Tuning a minibinder against a Saprochaete ingens cell wall protein

A strand arginine stands out as the only positively charged residue in this site, which is otherwise built from tyrosines, small polar and aliphatic residues, two aspartates and a loop with consecutive glycines. The target is a hyphally-regulated cell wall protein N-terminal domain-containing protein from Saprochaete ingens, possibly just one domain of it. All structures and binding changes here are computed predictions, unconfirmed by measurement.

Target sequence: MKFFALASAFFALAQAEIQPSKSVQLSFTSTHERFVNRPLSSGSPANAIGFYPDSSTLFVGYQLPDGRIRVGGVDTWLTINSAKQLAVVSAQTTGPANFDVTSEGNLVFNGSDTFSILNESGNWIVYTSDATFPATAYIGPSVKIAVHYY

Starting binder, a 72-residue helical miniprotein: DEEEYFKEGVHNMYVLMKIVLKTYPGDDKRARRVFKKQLKIIEKRFKKSKYKKEIKKAKKKVWKEFEKALNQ

Folding the sequences together gives this model.
């Protein structure tokens, strides 16, 4: 039965949650057709979170009870970096960031469920609402980030 | 703990399968391209792990399940 148990373990791991966390996927919610329901990705080399129209990667995380969100299988975390971007970073590089989710299912950081987005070389990078930008920045509409549990 | 990260990696593969199938309905070519790359990214996280062989086996199994779902 050990072989059967090992095969069942892969399926059971996908369903039974060996971790106390929930799998999450992120997407924009917006009134703007370009951004509504667009799934978020991390950039290459898997740093800033945003809408990358040509990306062949998607962000998936694991939300812990304390509000931290880890990238599965590695010691990397969703956080806000020094540039005020939503980003995936090593735990060794950045202290913890705690996220909440509104009753409507939207991501909250530091009491705000609203994020800024900036076009950077054709990709829409997510910043906290308190970020400031130069006058030459290509700023998109304010967005919310829907949290989808799997 | 490396075992917990391995389990999370396998779980992540199955979650990504569901997400990709939902994100690109009727666009099998893009779904295949995106999921194949995502599986390689997950596998690469384990290149120095004692679970390197196991994650590769999991990737192959998940890919077969994904192909089956696309052909339905």

Mutations are always in the binder, and each design is built on, and compared with, the running best.

With Y5->R + I19->V + Q38->S installed, the binder is predicted to be superior. On helix 1, R5 keeps the tyrosine's packing against target R70, G73 and V74, but loses D75 and brings like charges together. V19 touches target Q25 and Y150, as isoleucine did. On helix 2, S38 gives up glutamine's packing on target T57 and L58 and its hydrogen bond to the L58 backbone. These contacts don't explain the gain, and no single mutation can take credit. All three carry forward.

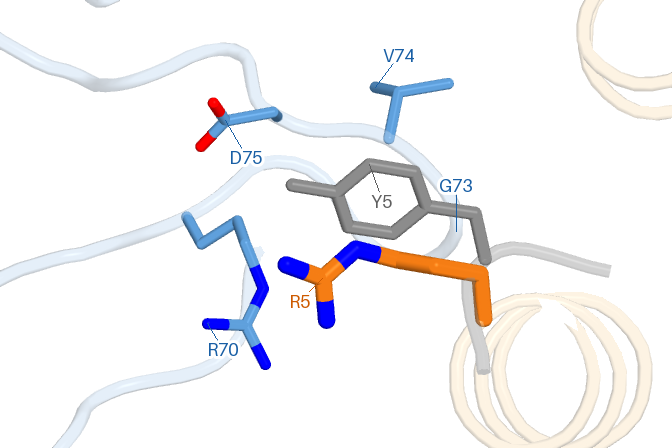
Y5->R beside target R70, G73, V74 and D75, with the old side chain gray, the new one orange and target residues blue. The close-ups each come from a single predicted structure, whose polar contacts are dashed; the text counts only contacts that most of the models share.

F46->W likely makes the binder much tighter. At this helix 2 position, phenylalanine touches only target G73, whereas tryptophan covers G72, G73 and V74 and hydrogen bonds to the G72 backbone. Glycines leave their backbone exposed, which plausibly suits a broad ring with an NH donor. Nearby, binder N12 gains a backbone partner in the same loop while E8 and R45 lose theirs. W46 stays.

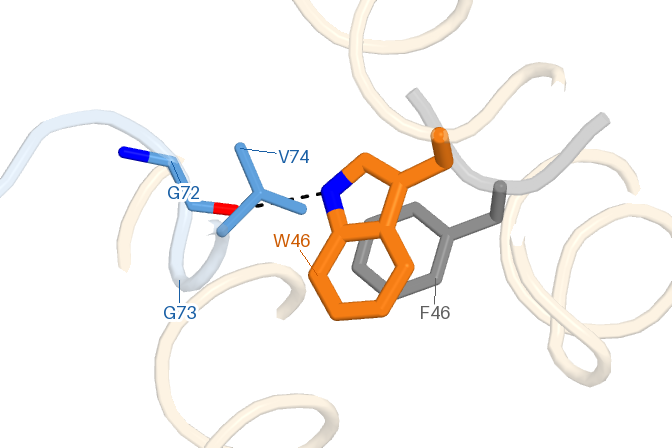
F46->W with target G72, G73 and V74.

The predicted verdict on R45->K is improved binding. Either side chain packs from helix 2 against target V74, but the pose shifts, bringing binder V19 onto target V60 and taking binder I41 off target T57. The gain may come from that reseating. K45 joins the running best.

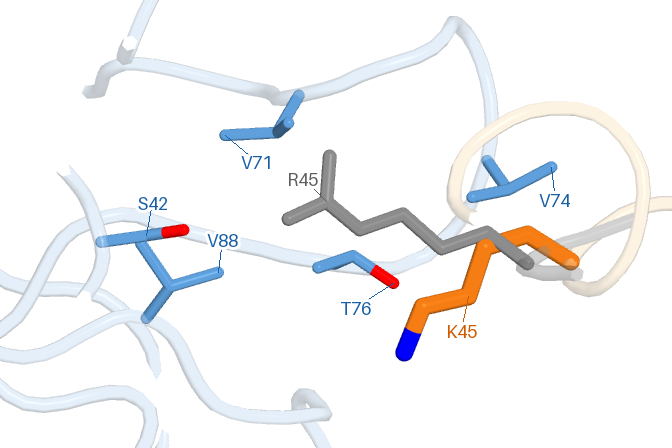
R45->K near target V71, V74 and T76.

V34->L seems to hurt binding in the model. Valine, on helix 2, rests against target S56, T57 and L58, while leucine reaches S55 and S56. Binder V19 also leaves target V60, and binder S38 loses a hydrogen bond it has by now formed to the target L58 backbone. Perhaps leucine's bulk disturbs how the helix sits. V34 stays.

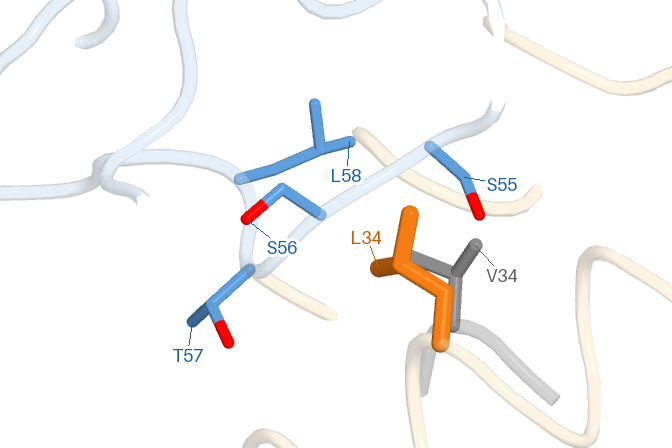
V34->L with target S55, S56, T57 and L58.

With N12->L, the binder is expected to be about equivalent. This helix 1 position trades its hydrogen bond to the target G72 backbone for packing on V60 and G61, still touching G72. Binder V15 and V19 lose target V60, so the gains and losses may simply cancel. N12 is retained.

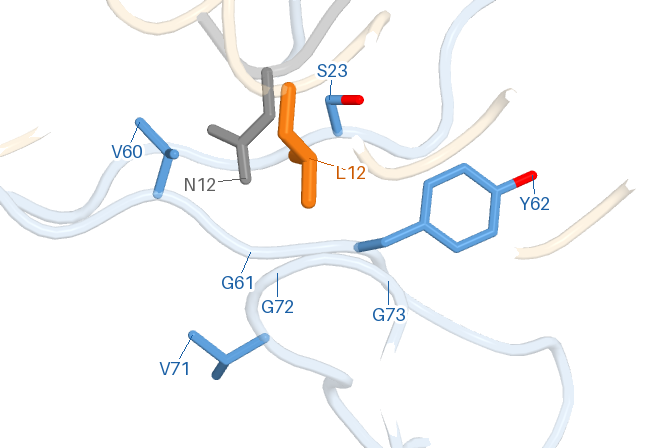
N12->L with target V60, G61 and G72.

L21->Y likely leaves the binder neither tighter nor looser. Leucine on helix 1 has no steady target contact, and tyrosine reaches target F3 and L6, near the N-terminus. Added packing outside the main site apparently buys little, and the running best is unchanged.

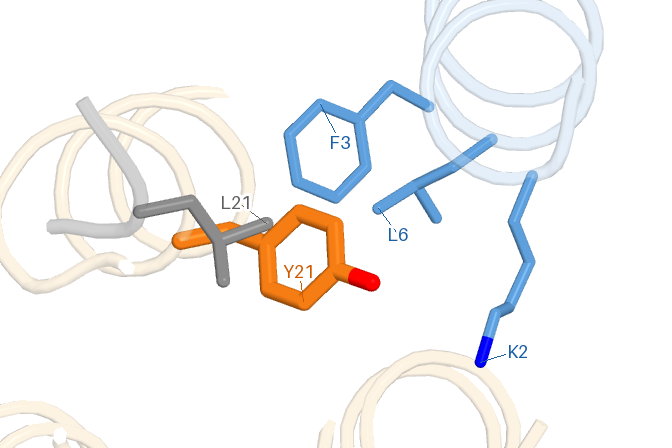
L21->Y with target K2, F3 and L6.

For V15->L + R33->K + E65->L, the computed verdict is greatly worsened binding. The complex can't be modelled reliably, so there are no new contacts to read. Beforehand, V15 on helix 1 nestles against target S23, V60 and Y150, R33 on helix 2 only grazes target D54 to S56, and E65 on helix 3 makes no lasting contact. Crowding at 15 is a reasonable suspect, but nothing isolates it. All three are dropped.

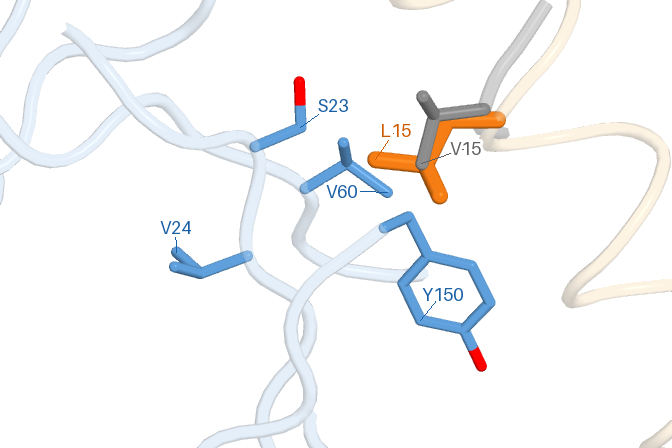
V15->L with target S23, V60 and Y150.

H11->Y seems not to matter for predicted binding. Histidine on helix 1 hydrogen bonds to target S23, while tyrosine packs on S23 and bonds to the Y150 backbone. At the target's glycine loop, binder R5 and E8 gain backbone hydrogen bonds as W46 loses its own. It looks like an even exchange, and H11 remains.

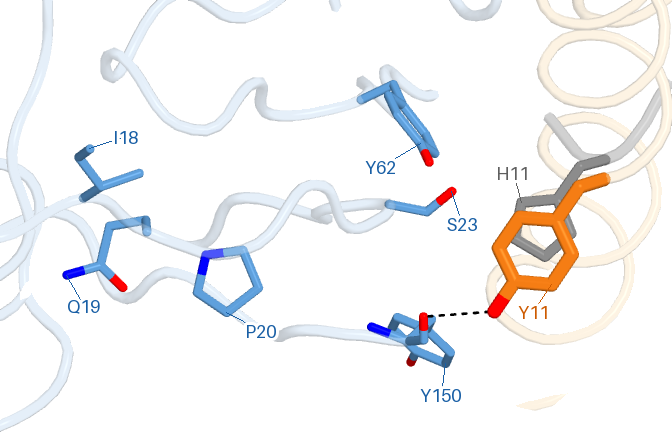
H11->Y with target S23, Y62 and Y150.

With E8->D installed, the binder is predicted to be far inferior. Glutamate on helix 1 forms a salt bridge with target R70 and packs on Y62 and G73, but aspartate yields no dependable pose. The charge is the same, so being one methylene short probably matters. E8 stays.

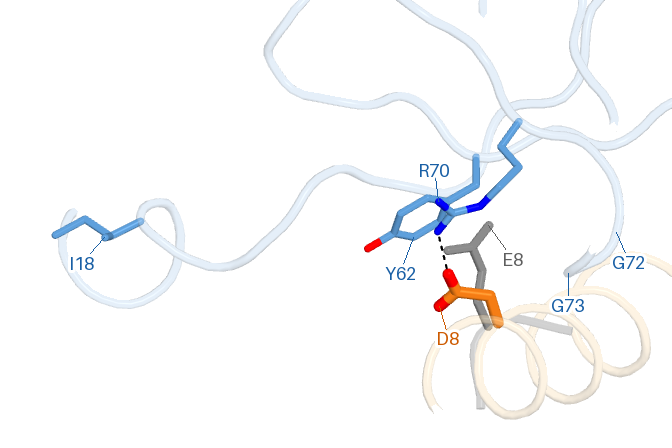
E8->D with target Y62, R70 and G73.

R30->W likely makes the binder much looser. Arginine on helix 2 hydrogen bonds to the target P53 backbone, whereas tryptophan merely brushes L58. The binder shifts, its V19 leaving target V60 and its T23 moving from target L58 to P39. A rigid ring presumably can't reproduce arginine's long polar reach, and new hydrogen bonds elsewhere don't compensate. The mutation is discarded.

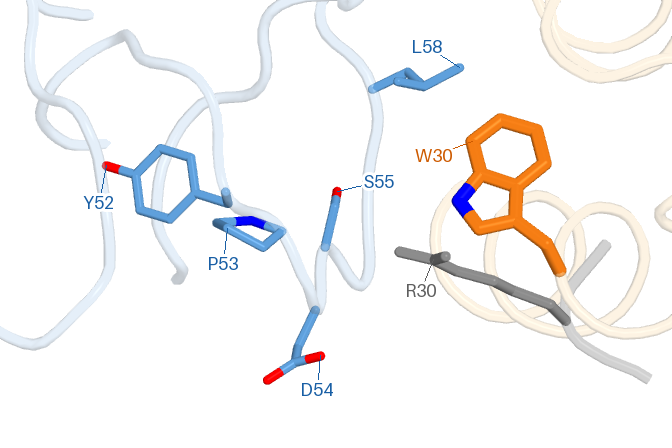
R30->W with target P53, D54, S55 and L58.

The predicted verdict on D1->S + K7->E + G9->A is sharply worsened binding. Position 1, at the binder's tip, and position 7, on helix 1, have no steady target contact before or after, and position 9 only skims target G72 and G73 either way. Yet the pose moves, and binder V19, T23 and S38 lose their hold on target V60 and L58. The mutated residues' own contacts don't explain this, and none is kept.

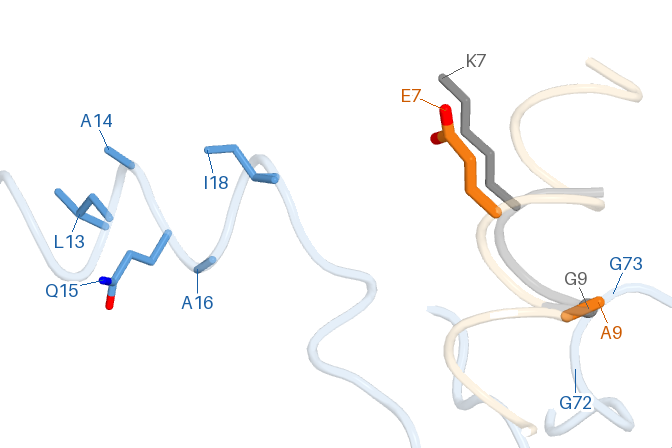
K7->E + G9->A near target I18, G72 and G73.

L16->Y seems to hurt binding in the model. Both residues pack from helix 1 on target L58 and V60, and tyrosine adds hydrogen bonds to their backbones. However, the pose shifts and binder S38 loses its bond to target L58. The larger ring may cost more in fit than its hydroxyl earns, so L16 stays.

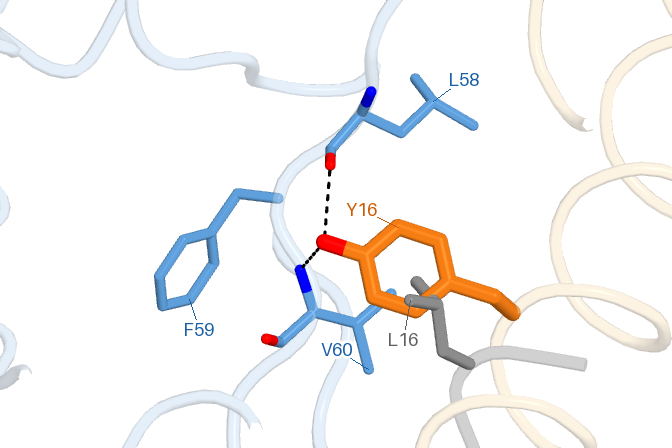
L16->Y with target L58, F59 and V60.

With V34->E, the binder is expected to be roughly equivalent. Valine's packing on target S56, T57 and L58 gives way to glancing contact with D54 to S56. In the shifted pose, binder K37 loses its packing but hydrogen bonds to target S55. Valine's contacts evidently aren't essential, which suggests leucine's trouble is its own fit. The running best keeps V34.

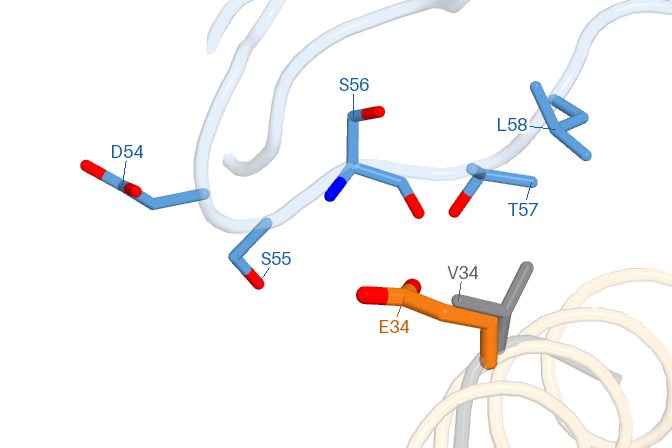
V34->E with the target loop from D54 to L58.

E8->Y likely makes the binder far looser. Tyrosine can't form glutamate's salt bridge with target R70, and no trustworthy pose emerges. Together with the aspartate result, this suggests the position needs both negative charge and glutamate's length. E8 is retained.

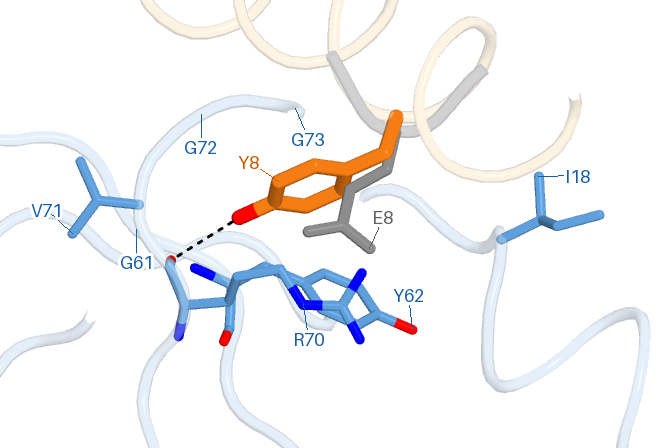
E8->Y with target Y62, R70, G72 and G73.

For R30->K, the computed verdict is worsened binding. Lysine keeps the charge but loses the hydrogen bond to the target P53 backbone, only grazing P53 and S55. The pose shifts, and binder W46 loses its bond to target G72. Since tryptophan also misses the P53 bond, arginine's reach and guanidinium group seem to be what counts. R30 stays.

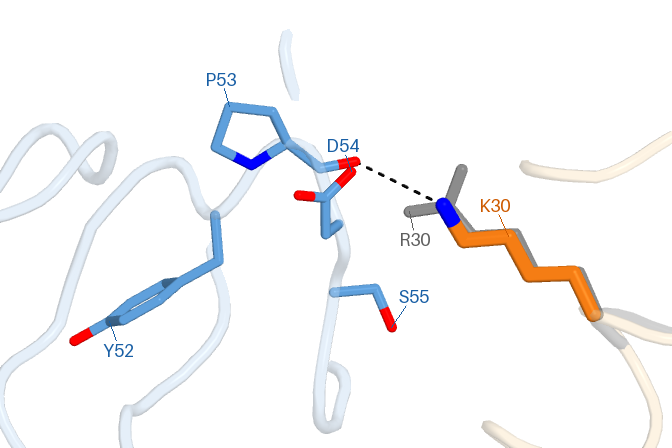
R30->K with target Y52, P53, D54 and S55.

K37->R seems not to matter for predicted binding. Arginine on helix 2 packs against target S56 and T57 as lysine does, but lacks the hydrogen bond to S56, which therefore looks dispensable. K37 is retained.

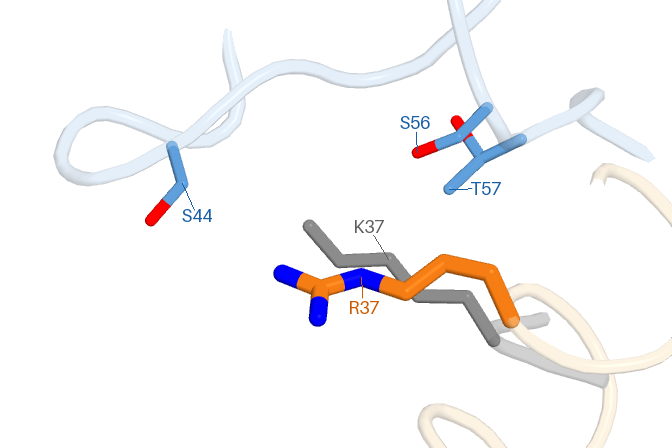
K37->R with target S44, S56 and T57.

The best design overall carries Y5->R + I19->V + Q38->S + R45->K + F46->W. Its interface is modelled with confidence, and it is predicted to bind far better than the start.

Final binder: DEEERFKEGVHNMYVLMKVVLKTYPGDDKRARRVFKKSLKIIEKKWKKSKYKKEIKKAKKKVWKEFEKALNQ

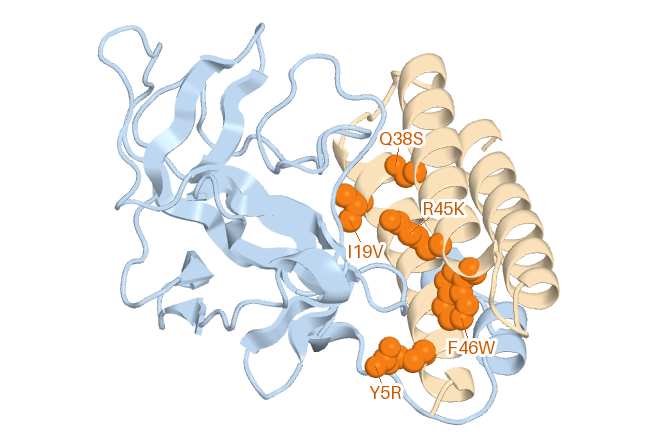
The whole final complex, target pale blue and binder pale orange, with side chains that differ from the start as orange spheres.

For this target, the predictions favor glutamate at binder position 8 to pair with target R70, tryptophan at 46 to cover the target's glycine loop, and arginine at 30 to reach the target P53 backbone. Lysine is preferred to arginine at 45, beside target V74. Modest aliphatic side chains at binder 15, 16 and 19 cover the patch around target L58, V60 and Y150, though only 16 is tested alone. Binder positions 11, 12, 21 and 37 tolerate the substitutions tried, and 34 accepts glutamate.

The predictions argue against shortening or neutralizing binder E8, replacing R30 even with lysine, and putting tyrosine at 16 or leucine at 34. They also give no reason to chase extra contacts for their own sake, since added hydrogen bonds or packing can leave computed binding unchanged or weaker.